How do you grip a helical surface where greasy side chains sit right beside charged ones? This site on a bacterial ferredoxin mixes isoleucines and aromatic rings with acids and histidines. Covering nonpolar groups is usually favorable, but taking water away from a charge is costly unless a partner replaces it.

The target sequence: MPHQQYQTSIDAAIHCAYECEHCADQCLGSMPECARLCRDCAQICWAIASFMSRGSRFIPNVVRACIDICEACAAECEQHDSPHCQNCAKACRQAVEEYRKIADIAAARA

The starting minibinder, 70 residues long: MREKLLEEVREILREHFSEDIVEKLMEVLSAKDMFGSYMKLSSEEKENFYEAIEYLQPYMALLIYYNRND

In silico complex, binder last:
Amino acid sequence: MPHQQYQTSIDAAIHCAYECEHCADQCLGSMPECARLCRDCAQICWAIASFMSRGSRFIPNVVRACIDICEACAAECEQHDSPHCQNCAKACRQAVEEYRKIADIAAARA
Amino acid sequence: MREKLLEEVREILREHFSEDIVEKLMEVLSAKDMFGSYMKLSSEEKENFYEAIEYLQPYMALLIYYNRND
């Protein structure tokens, strides 16, 4: 099926989006920079999951933004001891690992 | 309220999917562990979920909030 090649990456993106939504909710009012970055990360991860599900030709463009945002989010979340921050950071790092595979393939073809 | 949110989400999905697909999507979207529920879906059911989140993007944060806190 056309989108099976992205299935692992889509699962990771959805996991990251899910954990980041929860983390943003838990950080609201107490850790505003963390909440802001988690919201950004969640939104872009939902978007890239949709792009990958359709096999969009723009996946390489969006995935580069995803890497930058998820790394910033992970770095911020790792500075906090809260379980929601640590879980979000792990999901972000795992998602970046998948996104980099896609970016490397796109760079090789260019 | 969570119940009103779920009703609105269901109505949006009815515009795009048959009733049996809507009910399956609602099982995932209303789950306390939405990601765990998503992972149990078949590949075909996951394709429906990918399309659904495009229509529901503004609602995903609220769904996760109410599911995990309710």
């Amino acid at each position: 099926m056309p989108h099976q090649q992205y299935q692992t990456s889509i699962d990771a993106a959805i996991h990251c989006a899910y954990e980041c939504e929860h983390c943003a909710d838990q950080c609201l009012g107490s850790m505003p920079e963390c909440a802001r970055l988690c919201r950004d990360c969640a939104q872009i991860c939902w978007a890239i999951a949709s792009f990958m599900s359709r096999g969009s030709r723009f996946i390489p463009n969006v995935v580069r933004a995803c890497i930058d945002i998820c790394e910033a989010c992970a770095a911020e979340c790792e500075q906090h001891d809260s379980p929601h921050c640590q879980n979000c950071a792990k999901a972000c790092r795992q998602a970046v690992e998948e996104y980099r595979k896609i970016a490397d393939i796109a760079a090789a073809r260019a | 309220m969570r119940e009103k949110l779920l009703e609105e989400v269901r109505e949006i999905l009815r515009e795009h999917f048959s009733e049996d697909i809507v009910e399956k999507l609602m099982e995932v979207l209303s789950a306390k562990d939405m990601f765990g529920s998503y992972m149990k879906l078949s590949s075909e059911e996951k394709e429906n979920f990918y399309e659904a989140i495009e229509y529901l993007q503004p609602y995903m944060a609220l769904l996760i909030y109410y599911n995990r806190n309710d």

All structures and binding outcomes here are predictions, with no measurements behind them. Each mutant is made from, and compared with, the best design so far, called the reference. Residues belong to the binder unless marked as the target's.

Q: Y50, in the binder's fourth helix, rests against target I10, I14 and S53. What does Y50A do?

A: The mutant is predicted to bind better and becomes the reference. A50 only grazes the target, but I53 now meets target I14, and Q57 and R68 gain hydrogen bonds. Removing the ring may let the helix settle more comfortably.

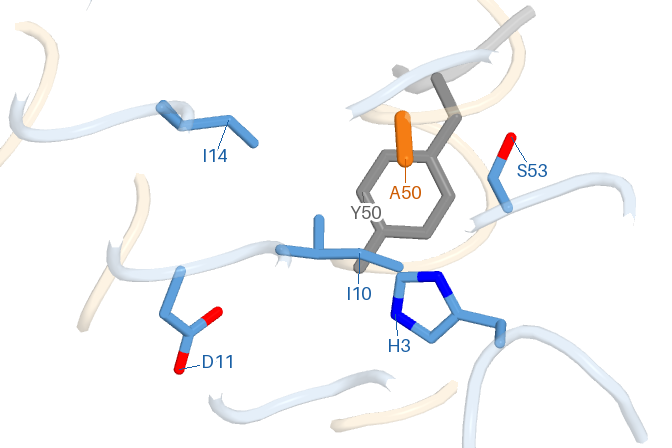
Y50A near target I10, I14 and S53, with the old side chain gray, the new one orange and target residues blue. Here and below, any dashes link polar atoms that lie close in one sampled model; the text counts only contacts that most of the models share.

Q: K46 touches target Q7 and forms a salt bridge with target D11. How does K46P fare?

A: It is a poorer predicted binder. Proline merely brushes target H3 and Q7. The lost charge pair is a likely cause, and proline may also strain the helix.

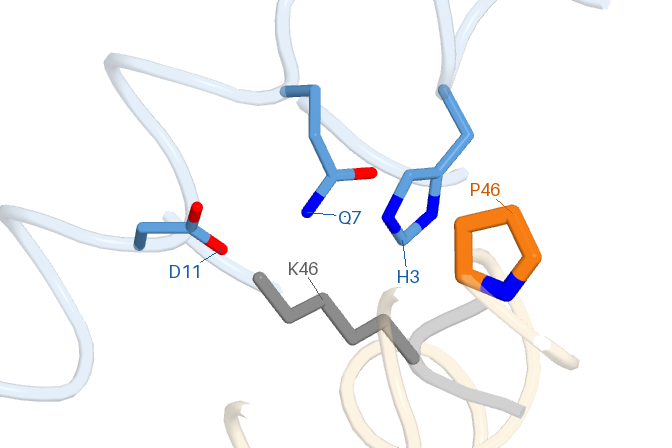
K46P beside target H3, Q7 and D11.

Q: A61 skims target E21 and R39, while I64 contacts target Y18, E21 and W46. What about A61G with I64V?

A: The predicted effect is positive, and both edits are kept. V64 retains target Y18 and E21, and Q57 picks up target A47. Less bulk may ease the fit, though neither edit can be credited alone.

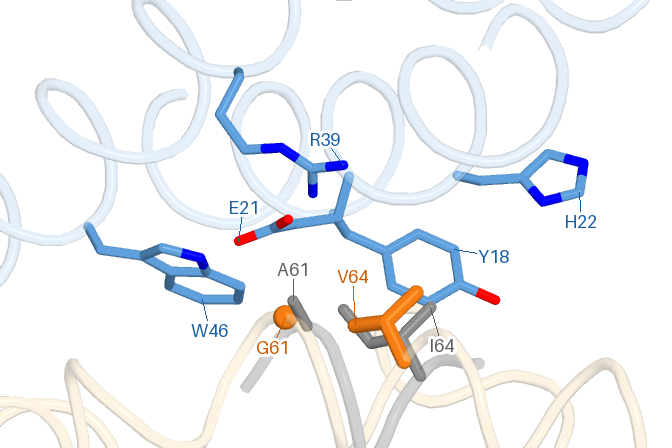
I64V and A61G among target Y18, E21, R39 and W46.

Q: Y38, in the third helix, hydrogen-bonds to target D11 and covers target I14; M60 lies on target W46. What follows from Y38H and M60Q?

A: The pair is expected to reduce affinity sharply. Both new residues keep their neighbors, but the hydrogen bond disappears, and I53 and Q57 lose packing. Histidine may be too short to stand in for tyrosine.

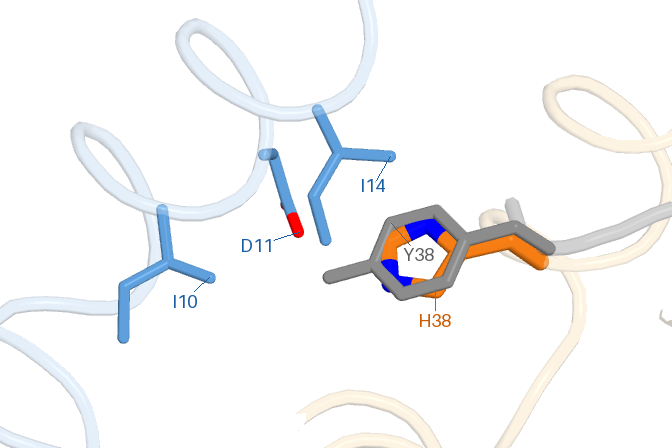
Y38H next to target I10, D11 and I14.

Q: M34 touches target Y18, and F35 spans target I14, H15 and Y18. How do M34V and F35N compare?

A: This mutant is predicted to bind far worse. V34 still meets target Y18, but N35 falls short of target I14. A small amide is probably a poor cover for that nonpolar patch.

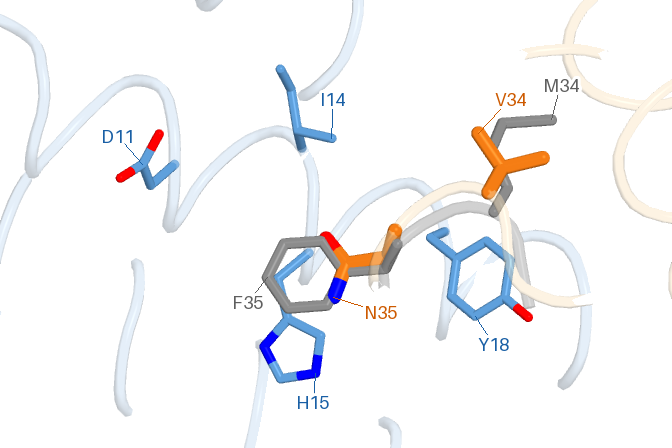
F35N and M34V facing target I14, H15 and Y18.

Q: M39 leans on target D11, and A50 lightly touches target H3, I10, S50 and S53. What happens with M39R and A50H?

A: The predicted effect is strongly negative. R39 finds no stable partner despite the nearby acid. H50 contacts target I10 and hydrogen-bonds to target S53, yet I53 loses target I14 and W46. Bulk at position 50 may prop the helix away.

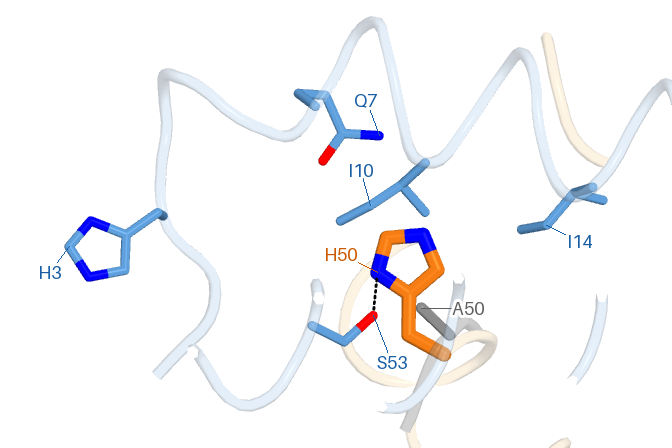
A50H with target I10, I14 and S53.

Q: E47 lies against target M1 and H3, while N69 has no lasting target contact. What do E47D and N69Q change?

A: Predicted binding is about the same, so the reference stays. The shorter D47 only skims target Q7 and S53, and Q69 remains unengaged. The glutamate's contacts seem to contribute little.

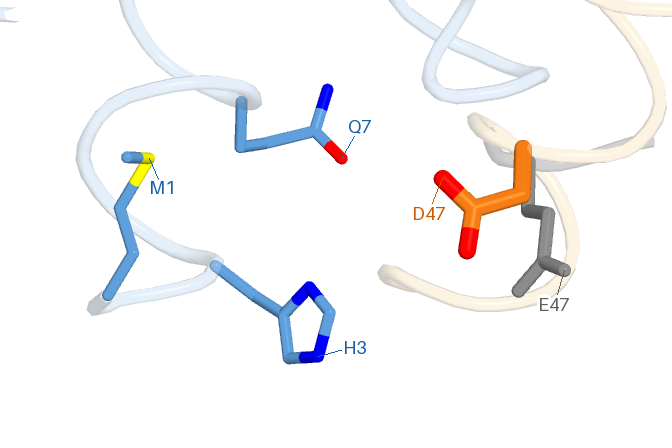
E47D near target M1, H3 and Q7.

Q: Y38 engages target D11 and I14, and S43 brushes target H3, Q4 and Q7. Where do Y38E and S43N lead?

A: They give a much poorer predicted binder. It cannot be placed reliably on the target, so its contacts are unknown. Swapping a ring for a negative charge beside target D11 is a plausible cause.

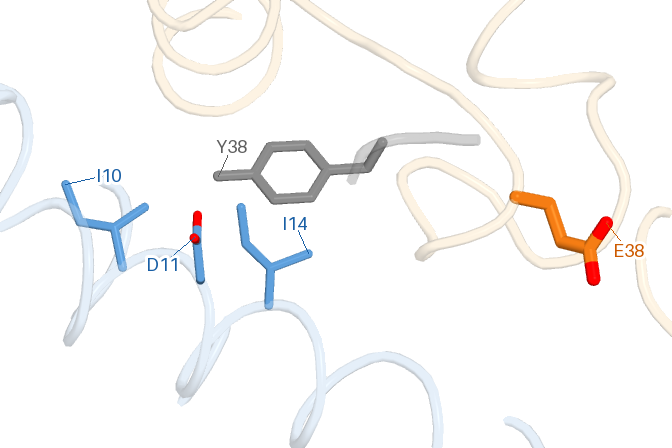
Y38E, with the mutant laid onto the earlier design's pose, beside target I10, D11 and I14.

Q: G61 hardly reaches target E21, whereas R68 packs against and hydrogen-bonds to target Y18 and H22. What is the effect of G61W plus R68Y?

A: These edits are expected to reduce affinity. W61 adds no real packing, and Y68 keeps only its contact with target H22. Losing arginine's hydrogen bonds may be part of the cost.

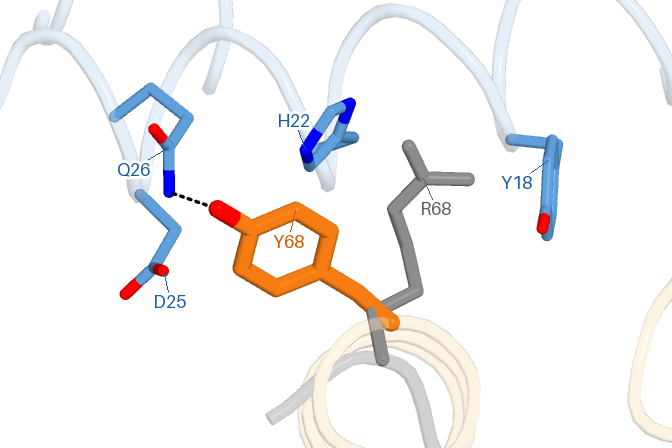
R68Y alongside target Y18 and H22.

Q: E47 contacts target M1 and H3, and Y65 sits against target D25. How do E47F and Y65F turn out?

A: The mutant is a better predicted binder and takes over as the reference. F47 lies on target H3 and S53, F65 keeps target D25, and I53 gains target S50. Broader packing could explain the gain, though the edits are not tested separately.

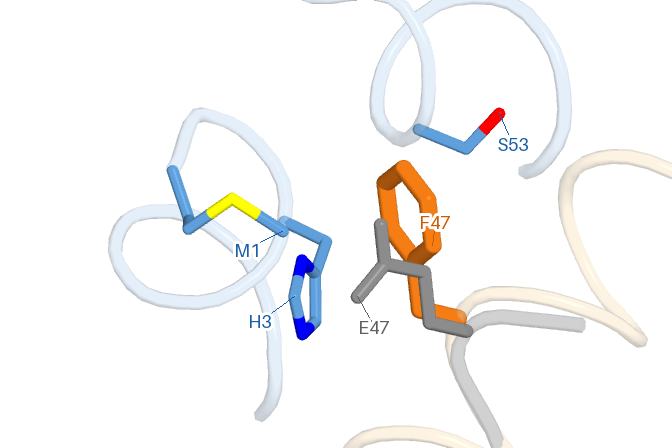
E47F among target M1, H3 and S53.

Q: F47 touches target H3 and S53, A50 grazes target I10 and S53, V64 meets target Y18 and E21, and loop residue L41 has no regular target partner. What comes of L41M, F47S, A50R and V64I?

A: Predicted binding is far worse. R50 presses on target I10 and S53 and hydrogen-bonds to target Q7, but S47 disengages and Q57 loses its hydrogen bond. Contacts at 41 and 64 are unchanged. Crowding at 50 and the missing ring at 47 are both suspects.

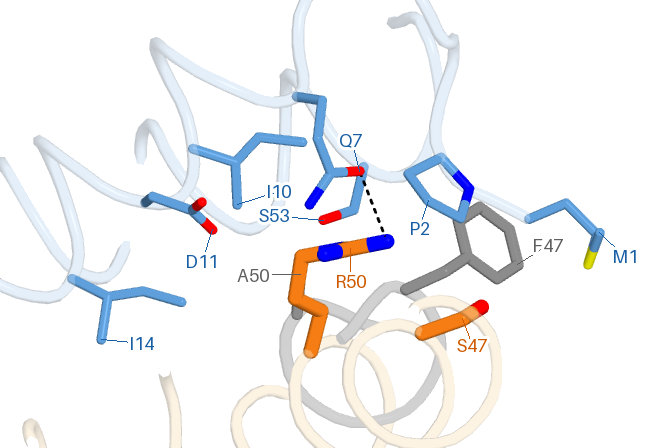
A50R and F47S near target Q7, I10 and S53.

Q: S43 makes glancing contact with target H3 and Q7. Does S43A matter?

A: The predicted effect is neutral, and the edit is not kept. A43 still skims target Q7, suggesting that the serine hydroxyl does little here.

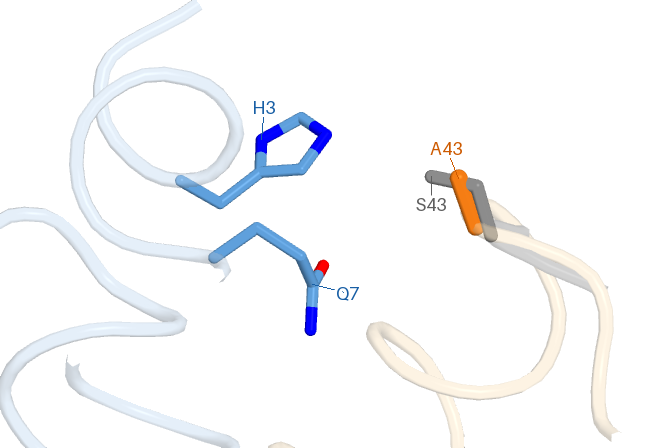
S43A beside target H3 and Q7.

Q: K46 pairs with target D11, and M60 rests on target W46. What do K46Y and M60R bring?

A: A large drop in affinity is expected. Y46 hydrogen-bonds to the backbone of target H3, and R60 bonds to target Q43, but the salt bridge goes, along with some I53 packing. The new bonds apparently cannot repay those losses.

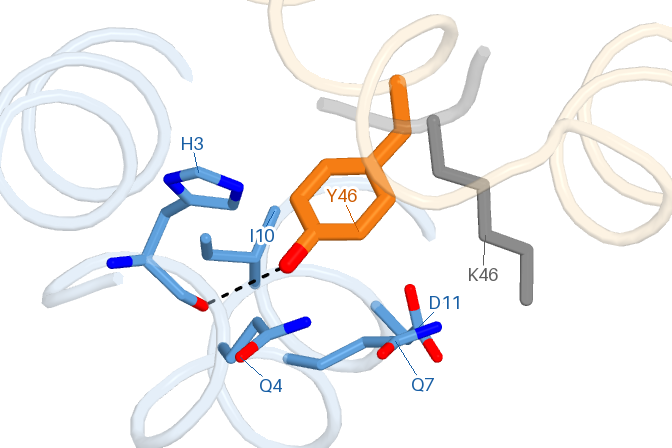
K46Y with target H3, Q7, I10 and D11.

Q: S43 skims target Q7, K46 pairs with target D11, M60 touches target W46, and R68 bonds to target Y18 and H22. How do S43E, K46R, M60A and R68H fare together?

A: The combination is predicted to bind worse. R46 preserves the salt bridge but gives up target Q7, which E43 now contacts. A60 still touches target W46, and H68 hydrogen-bonds only to target Y18. With so much retained, the contacts identify no clear cause.

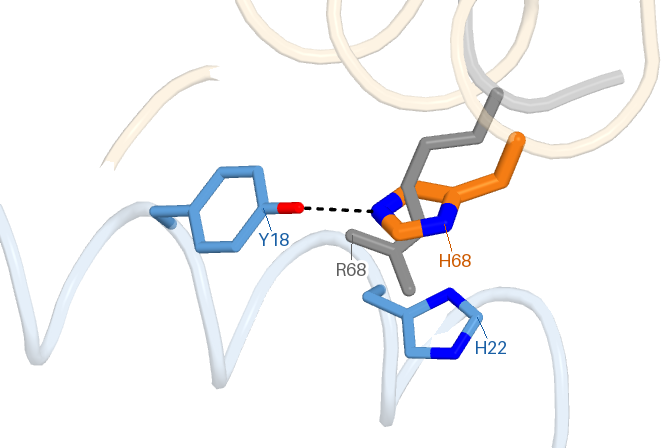
R68H facing target Y18 and H22.

Q: K46 lies along target Q7 and offers its charge to target D11. What does K46N do on its own?

A: It makes a far poorer predicted binder. N46 holds no steady contact, and F47 also lets go of target H3 and S53. This single edit suggests that the long, positive side chain anchors this end of the helix.

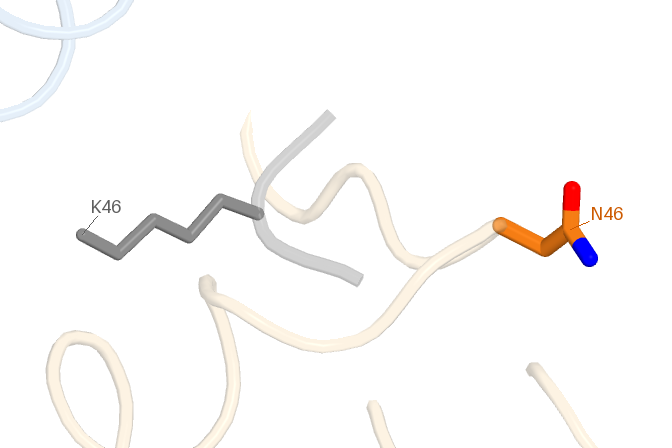
K46N, with the old binder laid onto the new pose and no target residues drawn.

Q: Loop residue D33 brushes target Y18, F47 covers target H3 and S53, E54 pairs with target R54, and R68 bonds to target Y18 and H22. What about D33V, F47Q, E54S and R68H?

A: Expected affinity hardly moves, and the reference stands. V33 packs against target Y18, while Q47, S54 and H68 hydrogen-bond to target Q7, R54 and Y18, respectively. Gains and losses may cancel.

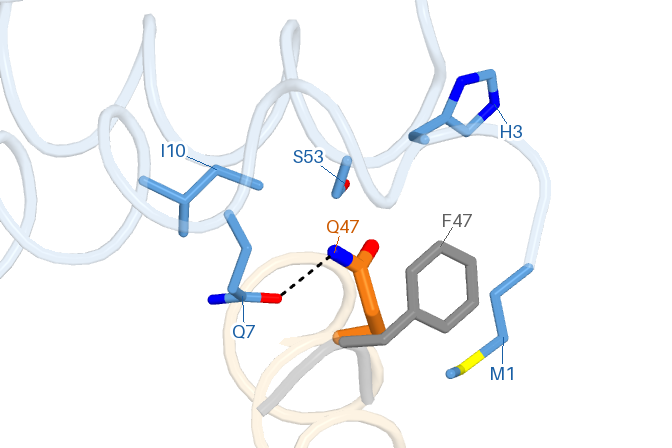
F47Q near target H3, Q7 and S53.

Q: Y38 hydrogen-bonds to target Q7 and D11, M39 touches target D11, F47 meets target H3 and S53, and F65 contacts target D25. What results from Y38F, M39D, F47D and F65Y?

A: The predicted effect is heavily negative. F38 keeps its packing but lacks the bonding hydroxyl, D39 puts a like charge near target D11, and D47 barely reaches the surface. Y65 retains target D25. Repulsion and lost hydrogen bonds probably add up.

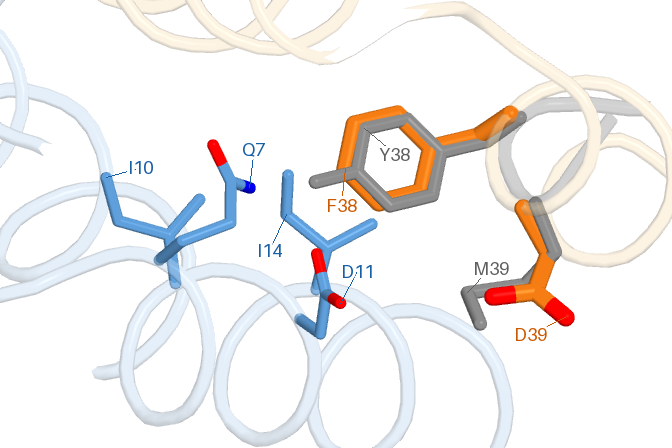
Y38F and M39D around target Q7, D11 and I14.

Q: F35 covers target I14, H15 and Y18, while V64, F65 and R68 line the target stretch from Y18 to D25. How do F35N, V64W, F65R and R68L perform?

A: This mutant is predicted to bind much worse. W64 spreads onto target H22 and D25, and R65 touches that acid without a salt bridge. N35 again misses target I14, and L68 cannot make arginine's hydrogen bonds. Those losses may outweigh the tryptophan's wider reach.

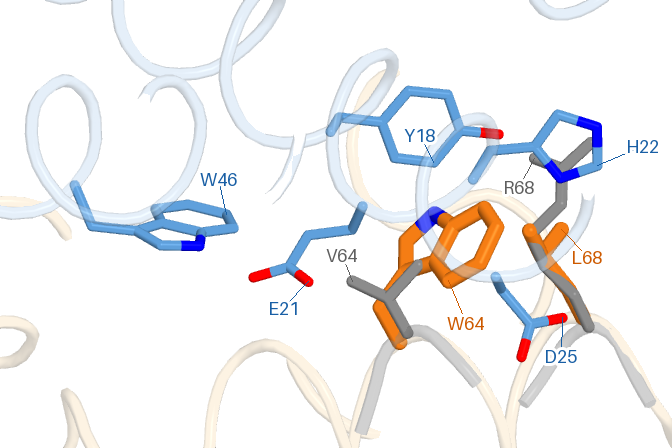
V64W and R68L by target Y18, E21, H22 and D25.

Q: S43 grazes target H3 and Q7, E54 forms a salt bridge with target R54, and G36 and D70 lack stable target contacts. What do G36A, S43P, E54Q and D70N do?

A: Together they are expected to enhance affinity, and all are kept. P43 meets target M1 and K46 adds packing against target D11, although Q54 gives up the salt bridge. A36 and N70 stay unengaged. Alanine within a helix and proline near the start of one might steady the fold, but the contacts do not settle the cause.

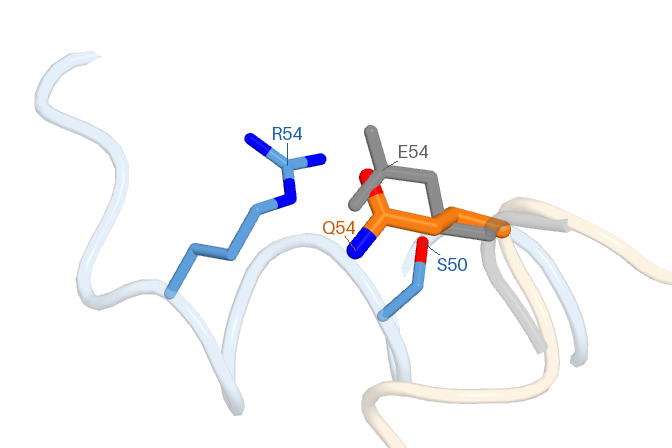
E54Q next to target S50 and R54.

That mutant is the best design overall, a far better predicted binder than the start, with a confidently modelled interface. It carries G36A, S43P, E47F, Y50A, E54Q, A61G, I64V, Y65F and D70N.

Its sequence: MREKLLEEVREILREHFSEDIVEKLMEVLSAKDMFASYMKLSPEEKFNFAEAIQYLQPYMGLLVFYNRNN

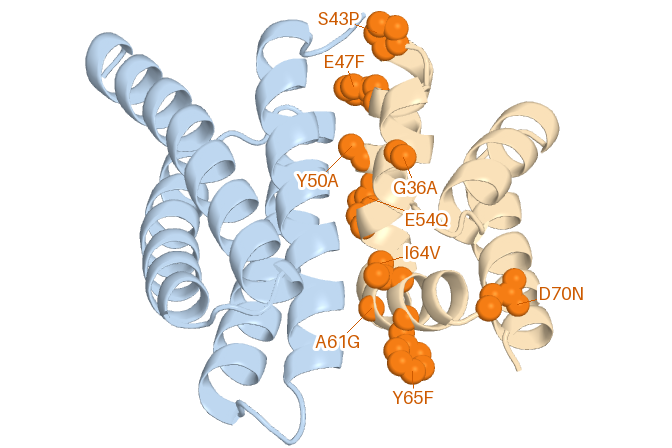
The final complex, with the target pale blue, the binder pale orange and side chains that differ from the start as orange spheres.

The predictions favor a binder that gives target D11 polar partners while covering the nonpolar surface beside it. That means lysine at 46 for the salt bridge, tyrosine at 38 for both ring and hydroxyl, and F35, F49 and I53 around target I14. They favor a small residue at 50 and, as a pair, glycine at 61 with valine at 64. M60 on target W46 and R68 on target Y18 and H22 complete the interface, though neither is tested alone. Phenylalanine suits position 47, but both 47 and 54 accept neutral polar residues in some combinations.

Predicted binding suffers in designs with bulk at 50, acids at 38 or 39, a small polar residue at 35, or no positive charge at 46. Several of those mutants gain hydrogen bonds and still fall behind, so weigh each new contact against the packing it displaces.